Biochemist: Which surface of the target, the chloroplastic 20 kDa chaperonin from Carpediemonas membranifera, does this 91-residue minibinder cover?

The target sequence is: MPLTTVAGLKPLFNNVLLKKIVESRKVGGVILPDTARTPLQQATVIAAGPGSYNQAGQLIATSVKEDDKVLFSDFAGHKLSVMGDEYIMVRDSDIIAKLP

The starting binder is: SSKSDEDFYEEQEKVFEELFEEIDEGMSPDEIAKLIKRHFKRFAKKFGLSGTLGELIMFAMDFIDMAAKRGFNEEIANTAAQRFVELMEKS

Co-folded model of the target and the binder:
């Protein structure tokens, strides 16, 4: 779901706002290996920044877009819990994979 | 990105600069949330934002990020951001 219309309210640079998919591991049947022990989390992309500029002034665009479902590392980022949902702002580089 | 995206980000940063200049060290999270709400409403009107939950969460998260970069108390900033979203979602 898009957050804005034309002018868009979007994260700065290569930041990506995620809505965590809560309880996917607790509901049973969700397959994450216990042996991994990594804090991998699933989320839906709410908004993605335009990217970051390299030294040549070229935009390196973020790799994800709104409504993508992603797997990300839960080690960093600013979190906000509101109305029973958990949101986190991460960098594009913290996203491990897009999910089907 | 487009030129309108660049104008949007410039205005967003200006809004947060003004917002942080208005925050007094003695302000409660509720008082800060009301400041965030006023600035969001002004910003939203300028850019045609409808105030969807996603827009509220985005603005709140950008506030938290900017607060951290300025060395502002993260717990107070997070609480204020939560209160802002709750204020806007009350009908």
């Amino acid at each position: 779901m898009p957050l804005t219309t034309v002018a868009g309210l979007k994260p700065l640079f290569n930041n990506v706002l995620l809505k965590k998919i809560v309880e996917s591991r607790k509901v049973g049947g969700v397959i994450l290996p216990d042996t991994a022990r990594t804090p991998l989390q699933q989320a839906t992309v709410i908004a993605a920044g335009p990217g970051s500029y390299n030294q040549a002034g070229q935009l390196i665009a973020t790799s994800v877009k709104e409504d993508d479902k992603v797997l990300f590392s839960d080690f960093a980022g600013h979190k906000l819990s509101v109305m029973g949902d958990e949101y986190i702002m991460v960098r594009d580089s913290d996203i491990i994979a897009k999910l089907p | 990105s487009s030129k309108s995206d660049e104008d949007f980000y410039e205005e967003q940063e200006k809004v947060f600069e003004e917002l942080f200049e208005e925050i007094d060290e003695g302000m409660s999270p509720d008082e800060i949330a009301k400041l965030i709400k006023r600035h969001f409403k002004r910003f939203a009107k300028k850019f045609g934002l409808s105030g969807t939950l996603g827009e509220l969460i985005m603005f709140a998260m950008d506030f938290i990020d900017m607060a951290a970069k300025r060395g502002f108390n993260e717990e107070i900033a997070n609480t204020a951001a939560q209160r802002f979203v709750e204020l806007m979602e009350k009908s």

Structural biologist: It covers a largely hydrophobic patch formed by the target's loop from A7 to F13 and neighbouring strands carrying L17, H78 to V82, and Y87 to M89. The binder's third helix lies across the middle, flanked by its first and fourth. Every structure and outcome here is computed, so statements about binding are predictions, not measurements.

Biochemist: Each mutant is compared with the parent sequence, the best design so far. What about the binder replacements M to D at position 58 and Q to V at position 82?

Structural biologist: The predicted effect is negative. In the parent, M58 rests against target L9, K10, P11, L17 and A47, and Q82 against target L80. The mutant cannot be placed reliably. Burying a carboxylate among greasy side chains is probably costly, though either replacement could be responsible.

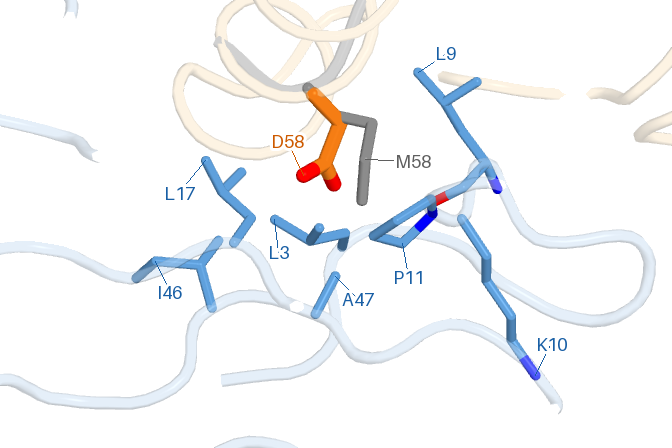
M to D at position 58, overlaid on the parent's pose near target L9, P11 and L17, with the old side chain gray, the new one orange and target residues blue. Here and below, any dashes link polar atoms that lie close in one sampled model; the discussion ignores those that don't recur across predictions.

Biochemist: And A to F at position 81, in the fourth helix?

Structural biologist: Predicted affinity decreases. Binder A81 only grazes target L80, and with phenylalanine the binding arrangement becomes uncertain. There may be too little room for a ring.

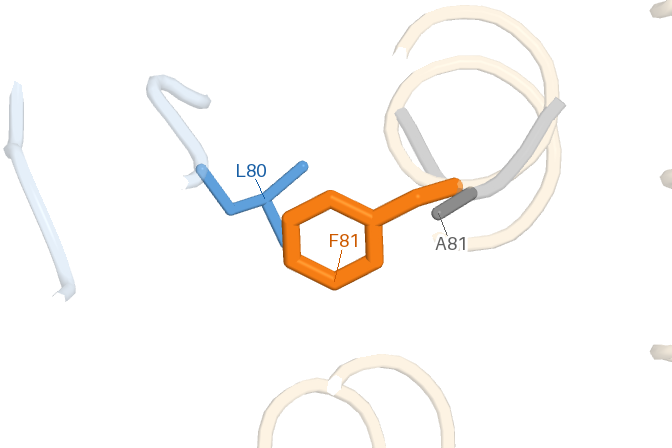
A to F at position 81, overlaid on the parent's pose beside target L80.

Biochemist: What about M to I at position 58 with K to N at position 90?

Structural biologist: This mutant is expected to be a weaker binder. No dependable pose emerges. Binder K90 has no lasting target contact, so suspicion falls on the replacement of M58. Isoleucine is also hydrophobic, but its shape may fit poorly against target L9, P11 and L17.

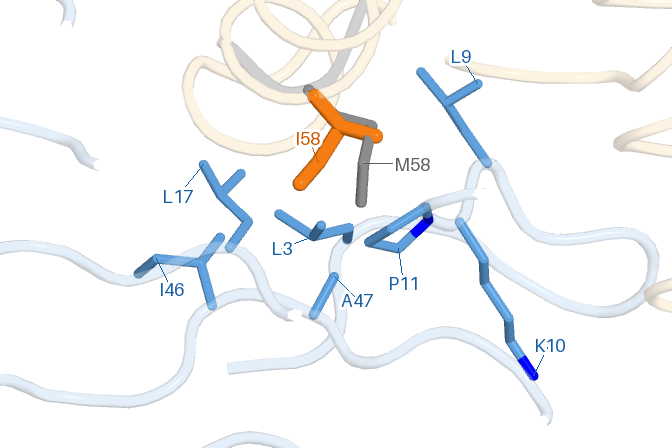
M to I at position 58, overlaid on the parent's pose near target L9, P11 and L17.

Biochemist: Next, M to F at position 61 with K to R at position 69?

Structural biologist: Predicted affinity increases, and this becomes the parent sequence. Binder F61 keeps the methionine's contacts with target L17, H78, K79, L80, I88 and M89, and adds Y87. R69 reaches target F13, where the lysine had no steady partner. Binder I64 also gains target L80, while M58 loses target A47. The ring plausibly fills this hydrophobic site better, but the two contributions cannot be separated.

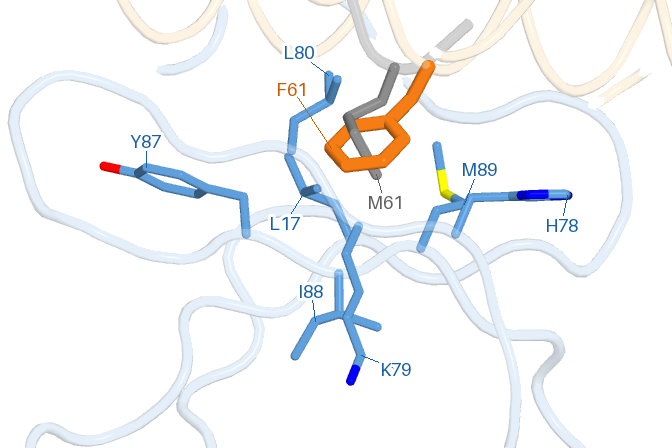
M to F at position 61, among target L17, H78, L80, Y87 and M89.

Biochemist: How about D to I at position 62 with R to L at position 69?

Structural biologist: The pair is predicted to be harmless but no improvement, so the parent stays. Binder D62 only brushes the target's K10 to L12 stretch and M89, and isoleucine likewise just skims L9 and K10. Binder L69 gives up target F13. That contact may be dispensable, unless the replacements offset each other.

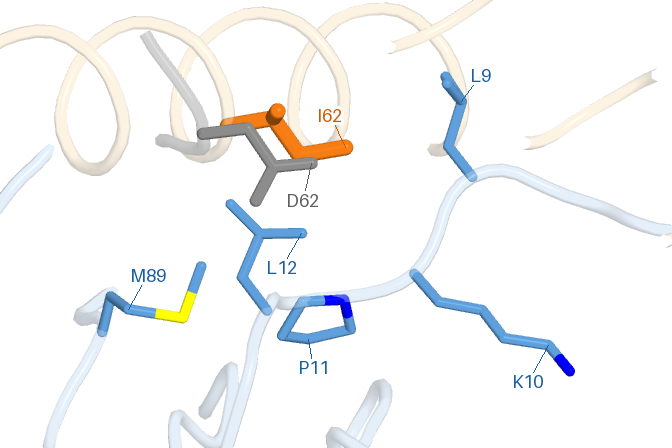
D to I at position 62, near target L9 to L12 and M89.

Biochemist: And D to N at position 62 alone?

Structural biologist: The predicted effect is positive, and N62 is carried forward. Where aspartate hardly engaged, asparagine hydrogen-bonds to the backbone of target K10 and L12 and lies against L12. Its similarly sized but neutral amide can both donate and accept hydrogen bonds, which probably suits an exposed loop backbone.

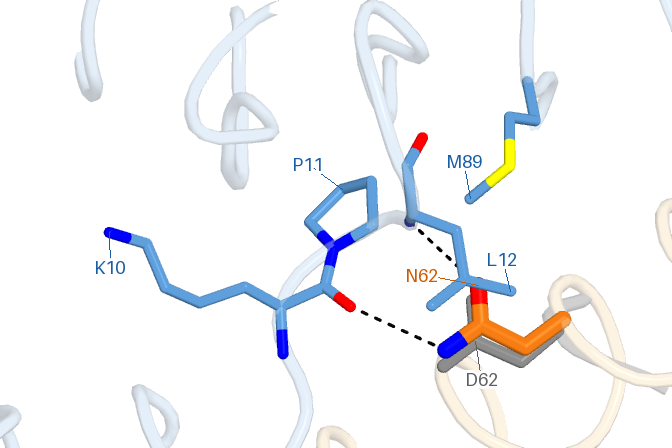
D to N at position 62, beside target K10, P11 and L12.

Biochemist: What happens with F to W at position 61 and D to L at position 65?

Structural biologist: Predicted affinity decreases sharply, and the binder has no convincing placement. Tryptophan may overfill the site that F61 occupies between target L17, L80 and M89. Leucine also cannot make the salt bridge that binder D65 forms with target R91 in this parent. Either could matter.

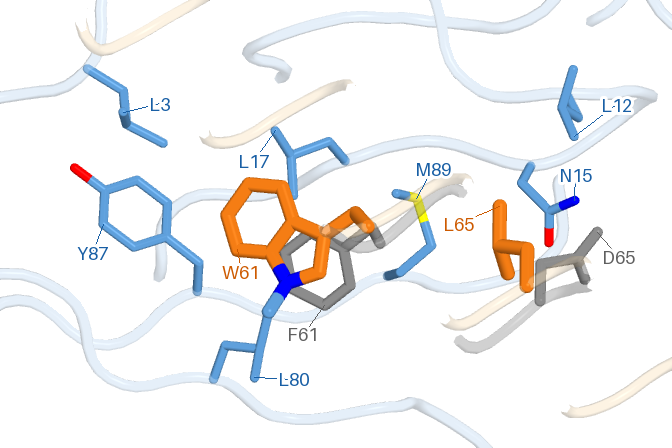
F to W at position 61 and D to L at position 65, with target N15, L17, L80, Y87 and M89.

Biochemist: And D to N at position 5 with M to R at position 58?

Structural biologist: Together they are predicted to be harmful. Binder position 5 loses only a faint touch on target L3. R58 gains a salt bridge to target E66 and hydrogen bonds to the backbone of L9 and I46, but abandons the methionine's packing on K10, P11 and L17. Binder D65 also loses its bridge to target R91, and N78 its bond to the target K79 backbone. The new polar contacts apparently do not repay these losses.

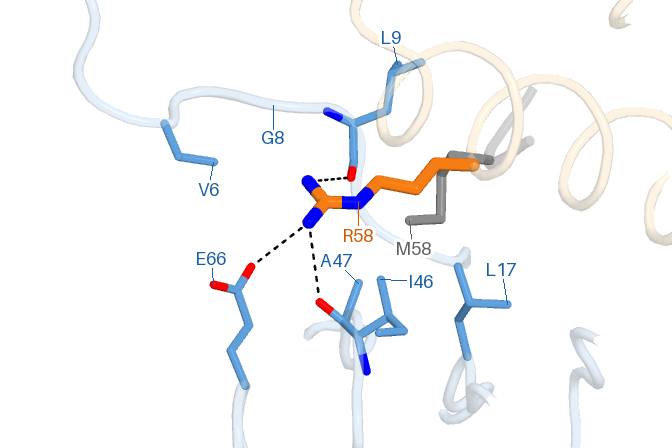
M to R at position 58, with target L9, L17, I46, A47 and E66.

Biochemist: In the first helix, what does F to V at position 8 do?

Structural biologist: It is expected to give a stronger binder, and it joins the parent sequence. In the outgoing parent, F8 contacts target G8, whereas valine meets both G8 and L9. Binder N62 also settles against target P11. The smaller side chain may let the loop nestle closer.

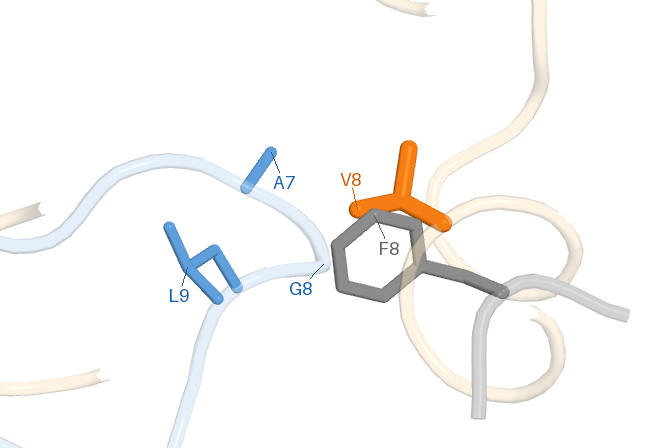
F to V at position 8, with the old binder overlaid on the new pose near target A7, G8 and L9.

Biochemist: What about N to Y at position 62?

Structural biologist: The predicted effect is strongly negative. Tyrosine keeps a hydrogen bond to the target K10 backbone and touches L9, but loses the asparagine's hold on P11 and L12. The binder shifts, with its Y9 losing target F13 and P50 and its Q12 losing target L12. The ring is probably too bulky here.

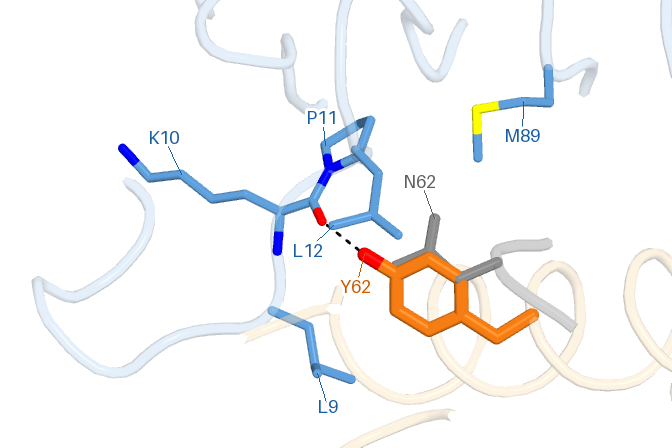
N to Y at position 62, near target L9 to L12 and M89.

Biochemist: And H to Y at position 39 with F to L at position 61?

Structural biologist: A much weaker binder is expected. Binder position 39 makes no steady target contact either way. L61 retains target H78, K79, L80 and M89 but loses L17, Y87 and I88, and binder I64 slips off target L80. Leucine likely underfills the site, although an indirect effect of Y39 remains possible.

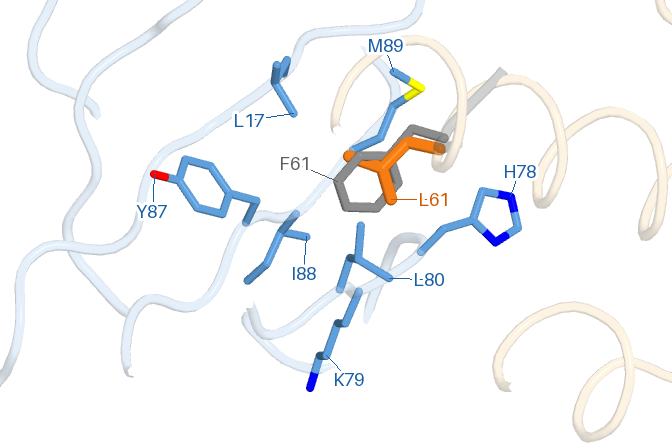
F to L at position 61, among target L17, H78, L80, Y87 and M89.

Biochemist: How do G to R at position 54 and M to V at position 58 fare?

Structural biologist: They are predicted to be helpful, and both enter the parent sequence. Binder G54 hardly touched the target, while arginine lies against target I46 and forms a salt bridge with E66. V58 lets go of target L17 but keeps L9, K10 and P11. Binder L53 and E89 also gain contacts with target M83. Unlike R58, this arrangement reaches E66 while leaving a hydrophobic group on the loop, which may explain the difference. Neither replacement appears alone, so the credit is shared.

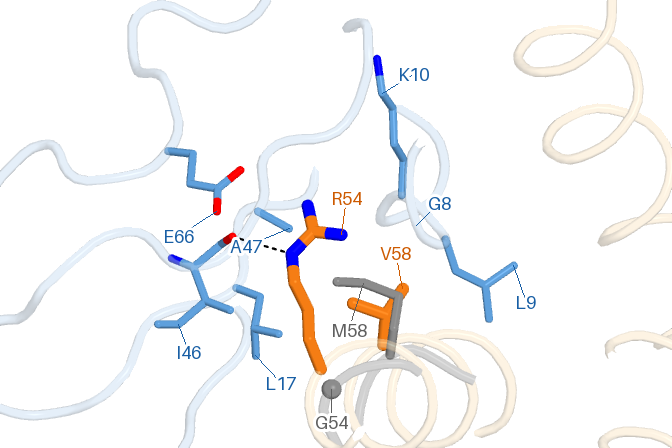
G to R at position 54 and M to V at position 58, with target L9, L17, I46 and E66.

Biochemist: What about L to I at position 56?

Structural biologist: The predicted effect is neutral, so the parent stands. Neither side chain steadily touches the target, and a new contact between binder E13 and target F13 makes no evident difference.

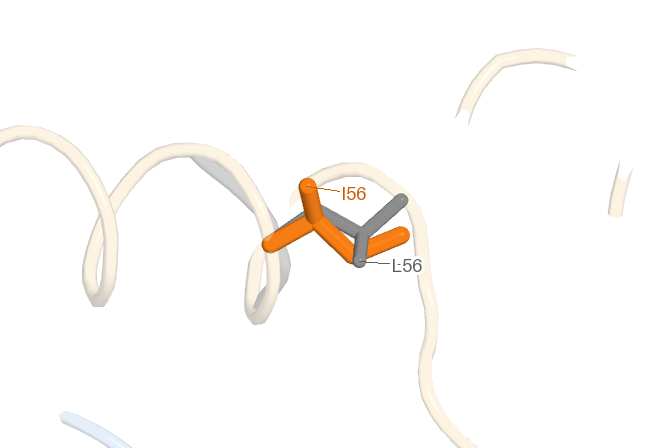
L to I at position 56, with no target residue close enough to draw.

Biochemist: And N to T at position 78?

Structural biologist: Predicted affinity is about the same, and N78 stays. The asparagine skims target H78 to L80, while threonine hydrogen-bonds to H78. Binder Q82 loses its packing on target S81, perhaps cancelling any gain.

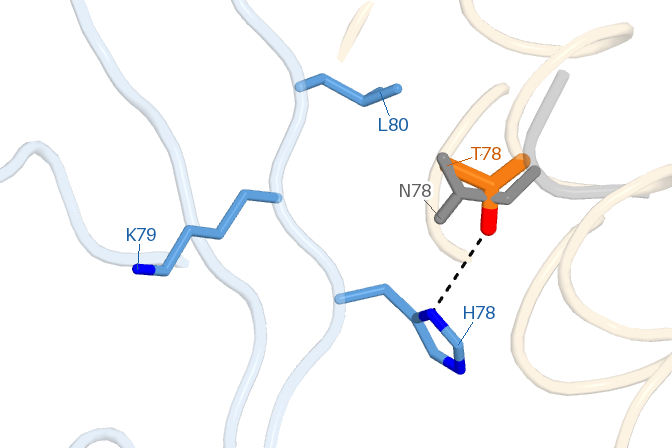
N to T at position 78, beside target H78, K79 and L80.

Biochemist: What does E to N at position 55 do?

Structural biologist: It is predicted to be harmless, without earning a place in the parent. Glutamate only brushes target G8 and L9. Asparagine rests on L9 and hydrogen-bonds to its backbone, as binder R54 now does too. The contacts do not explain why no benefit follows.

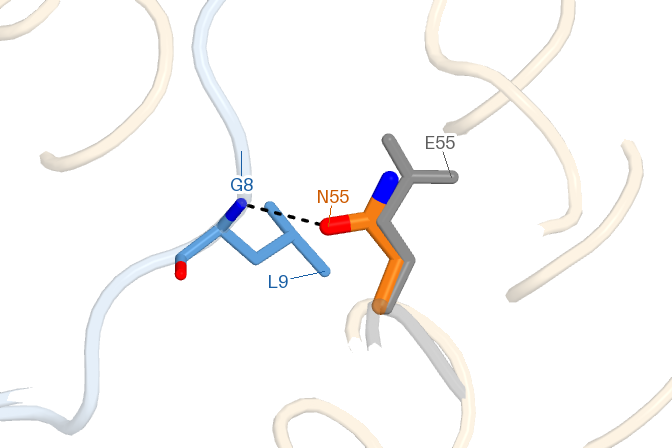
E to N at position 55, beside target G8 and L9.

Biochemist: And E to D at position 18?

Structural biologist: No real change in affinity is predicted, and the parent is retained. The replacement preserves the charge at a binder position with no lasting target contact.

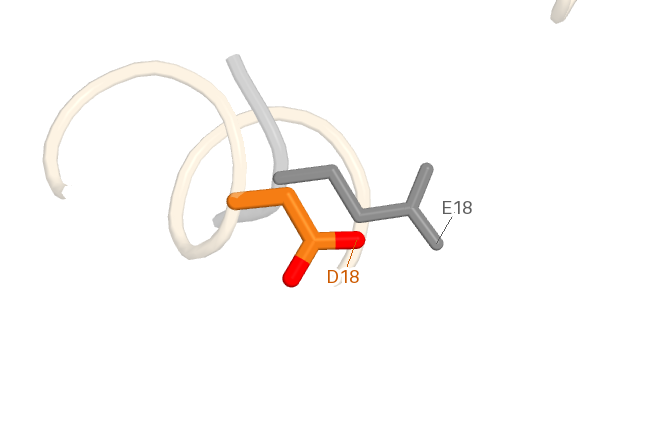
E to D at position 18, with no target residue near enough to show.

Biochemist: How about I to L at position 57?

Structural biologist: An equally strong binder is expected, so I57 remains. Isoleucine contacts target L17, V82 and Y87, whereas leucine keeps only Y87, and binder L53 and E89 lose target M83. The contacts alone would suggest a cost and leave this tolerance unexplained.

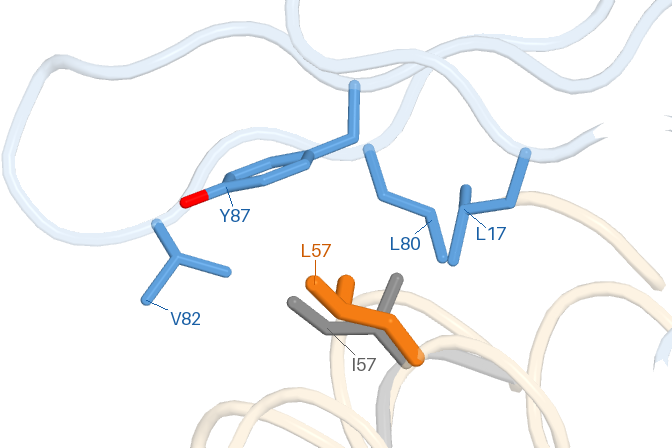
I to L at position 57, with target L17, L80, V82 and Y87.

Biochemist: And E to N at position 55 with A to I at position 68?

Structural biologist: The predicted effect is negligible, and neither is kept. Binder N55 again bonds to the target L9 backbone, and I68 reaches target H78, which alanine did not steadily touch. Extra contacts evidently need not improve the prediction.

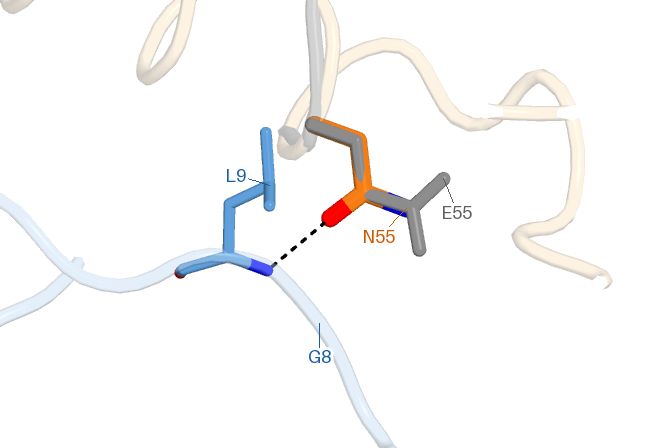
E to N at position 55 in the double mutant, beside target G8 and L9.

Biochemist: Which design is best overall?

Structural biologist: The one carrying V8, R54, V58, F61, N62 and R69. It is expected to be a much stronger binder than the start, and its interface is modelled with confidence.

Its sequence is: SSKSDEDVYEEQEKVFEELFEEIDEGMSPDEIAKLIKRHFKRFAKKFGLSGTLRELIVFAFNFIDMAARRGFNEEIANTAAQRFVELMEKS

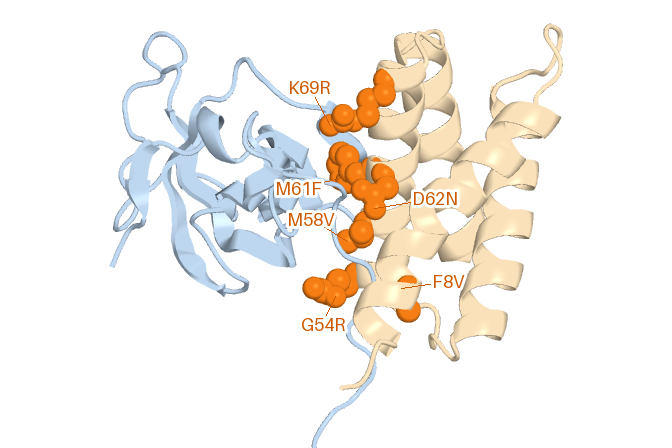
The whole final complex, with the target pale blue, the binder pale orange and side chains that differ from the start as orange spheres.

Biochemist: So what does this target want from a binder?

Structural biologist: The predictions favor a closely fitted hydrophobic centre on the third helix. Binder position 61 suits phenylalanine, spanning target L17, L80, Y87 and M89, beside isoleucine or leucine at 57. Position 62 suits a small neutral amide that bonds to the backbone of target K10 and L12. Valine at 58, covering target L9 to P11, is favored together with arginine at 54, which reaches target E66. At position 8, valine is preferred to phenylalanine. Around this centre, binder Y9 and Q12 hold the target's loop, while Q82, V85 and E89 line target L80 to M83.

The predictions disfavor tyrosine at 62 and phenylalanine at 81. They also argue against aspartate, arginine or isoleucine at 58 and tryptophan or leucine at 61, though each of those comes paired with another replacement. Added contacts at 55, 68 and 78 bring no predicted gain, so fit at the centre appears to matter more than extra contacts around the edge.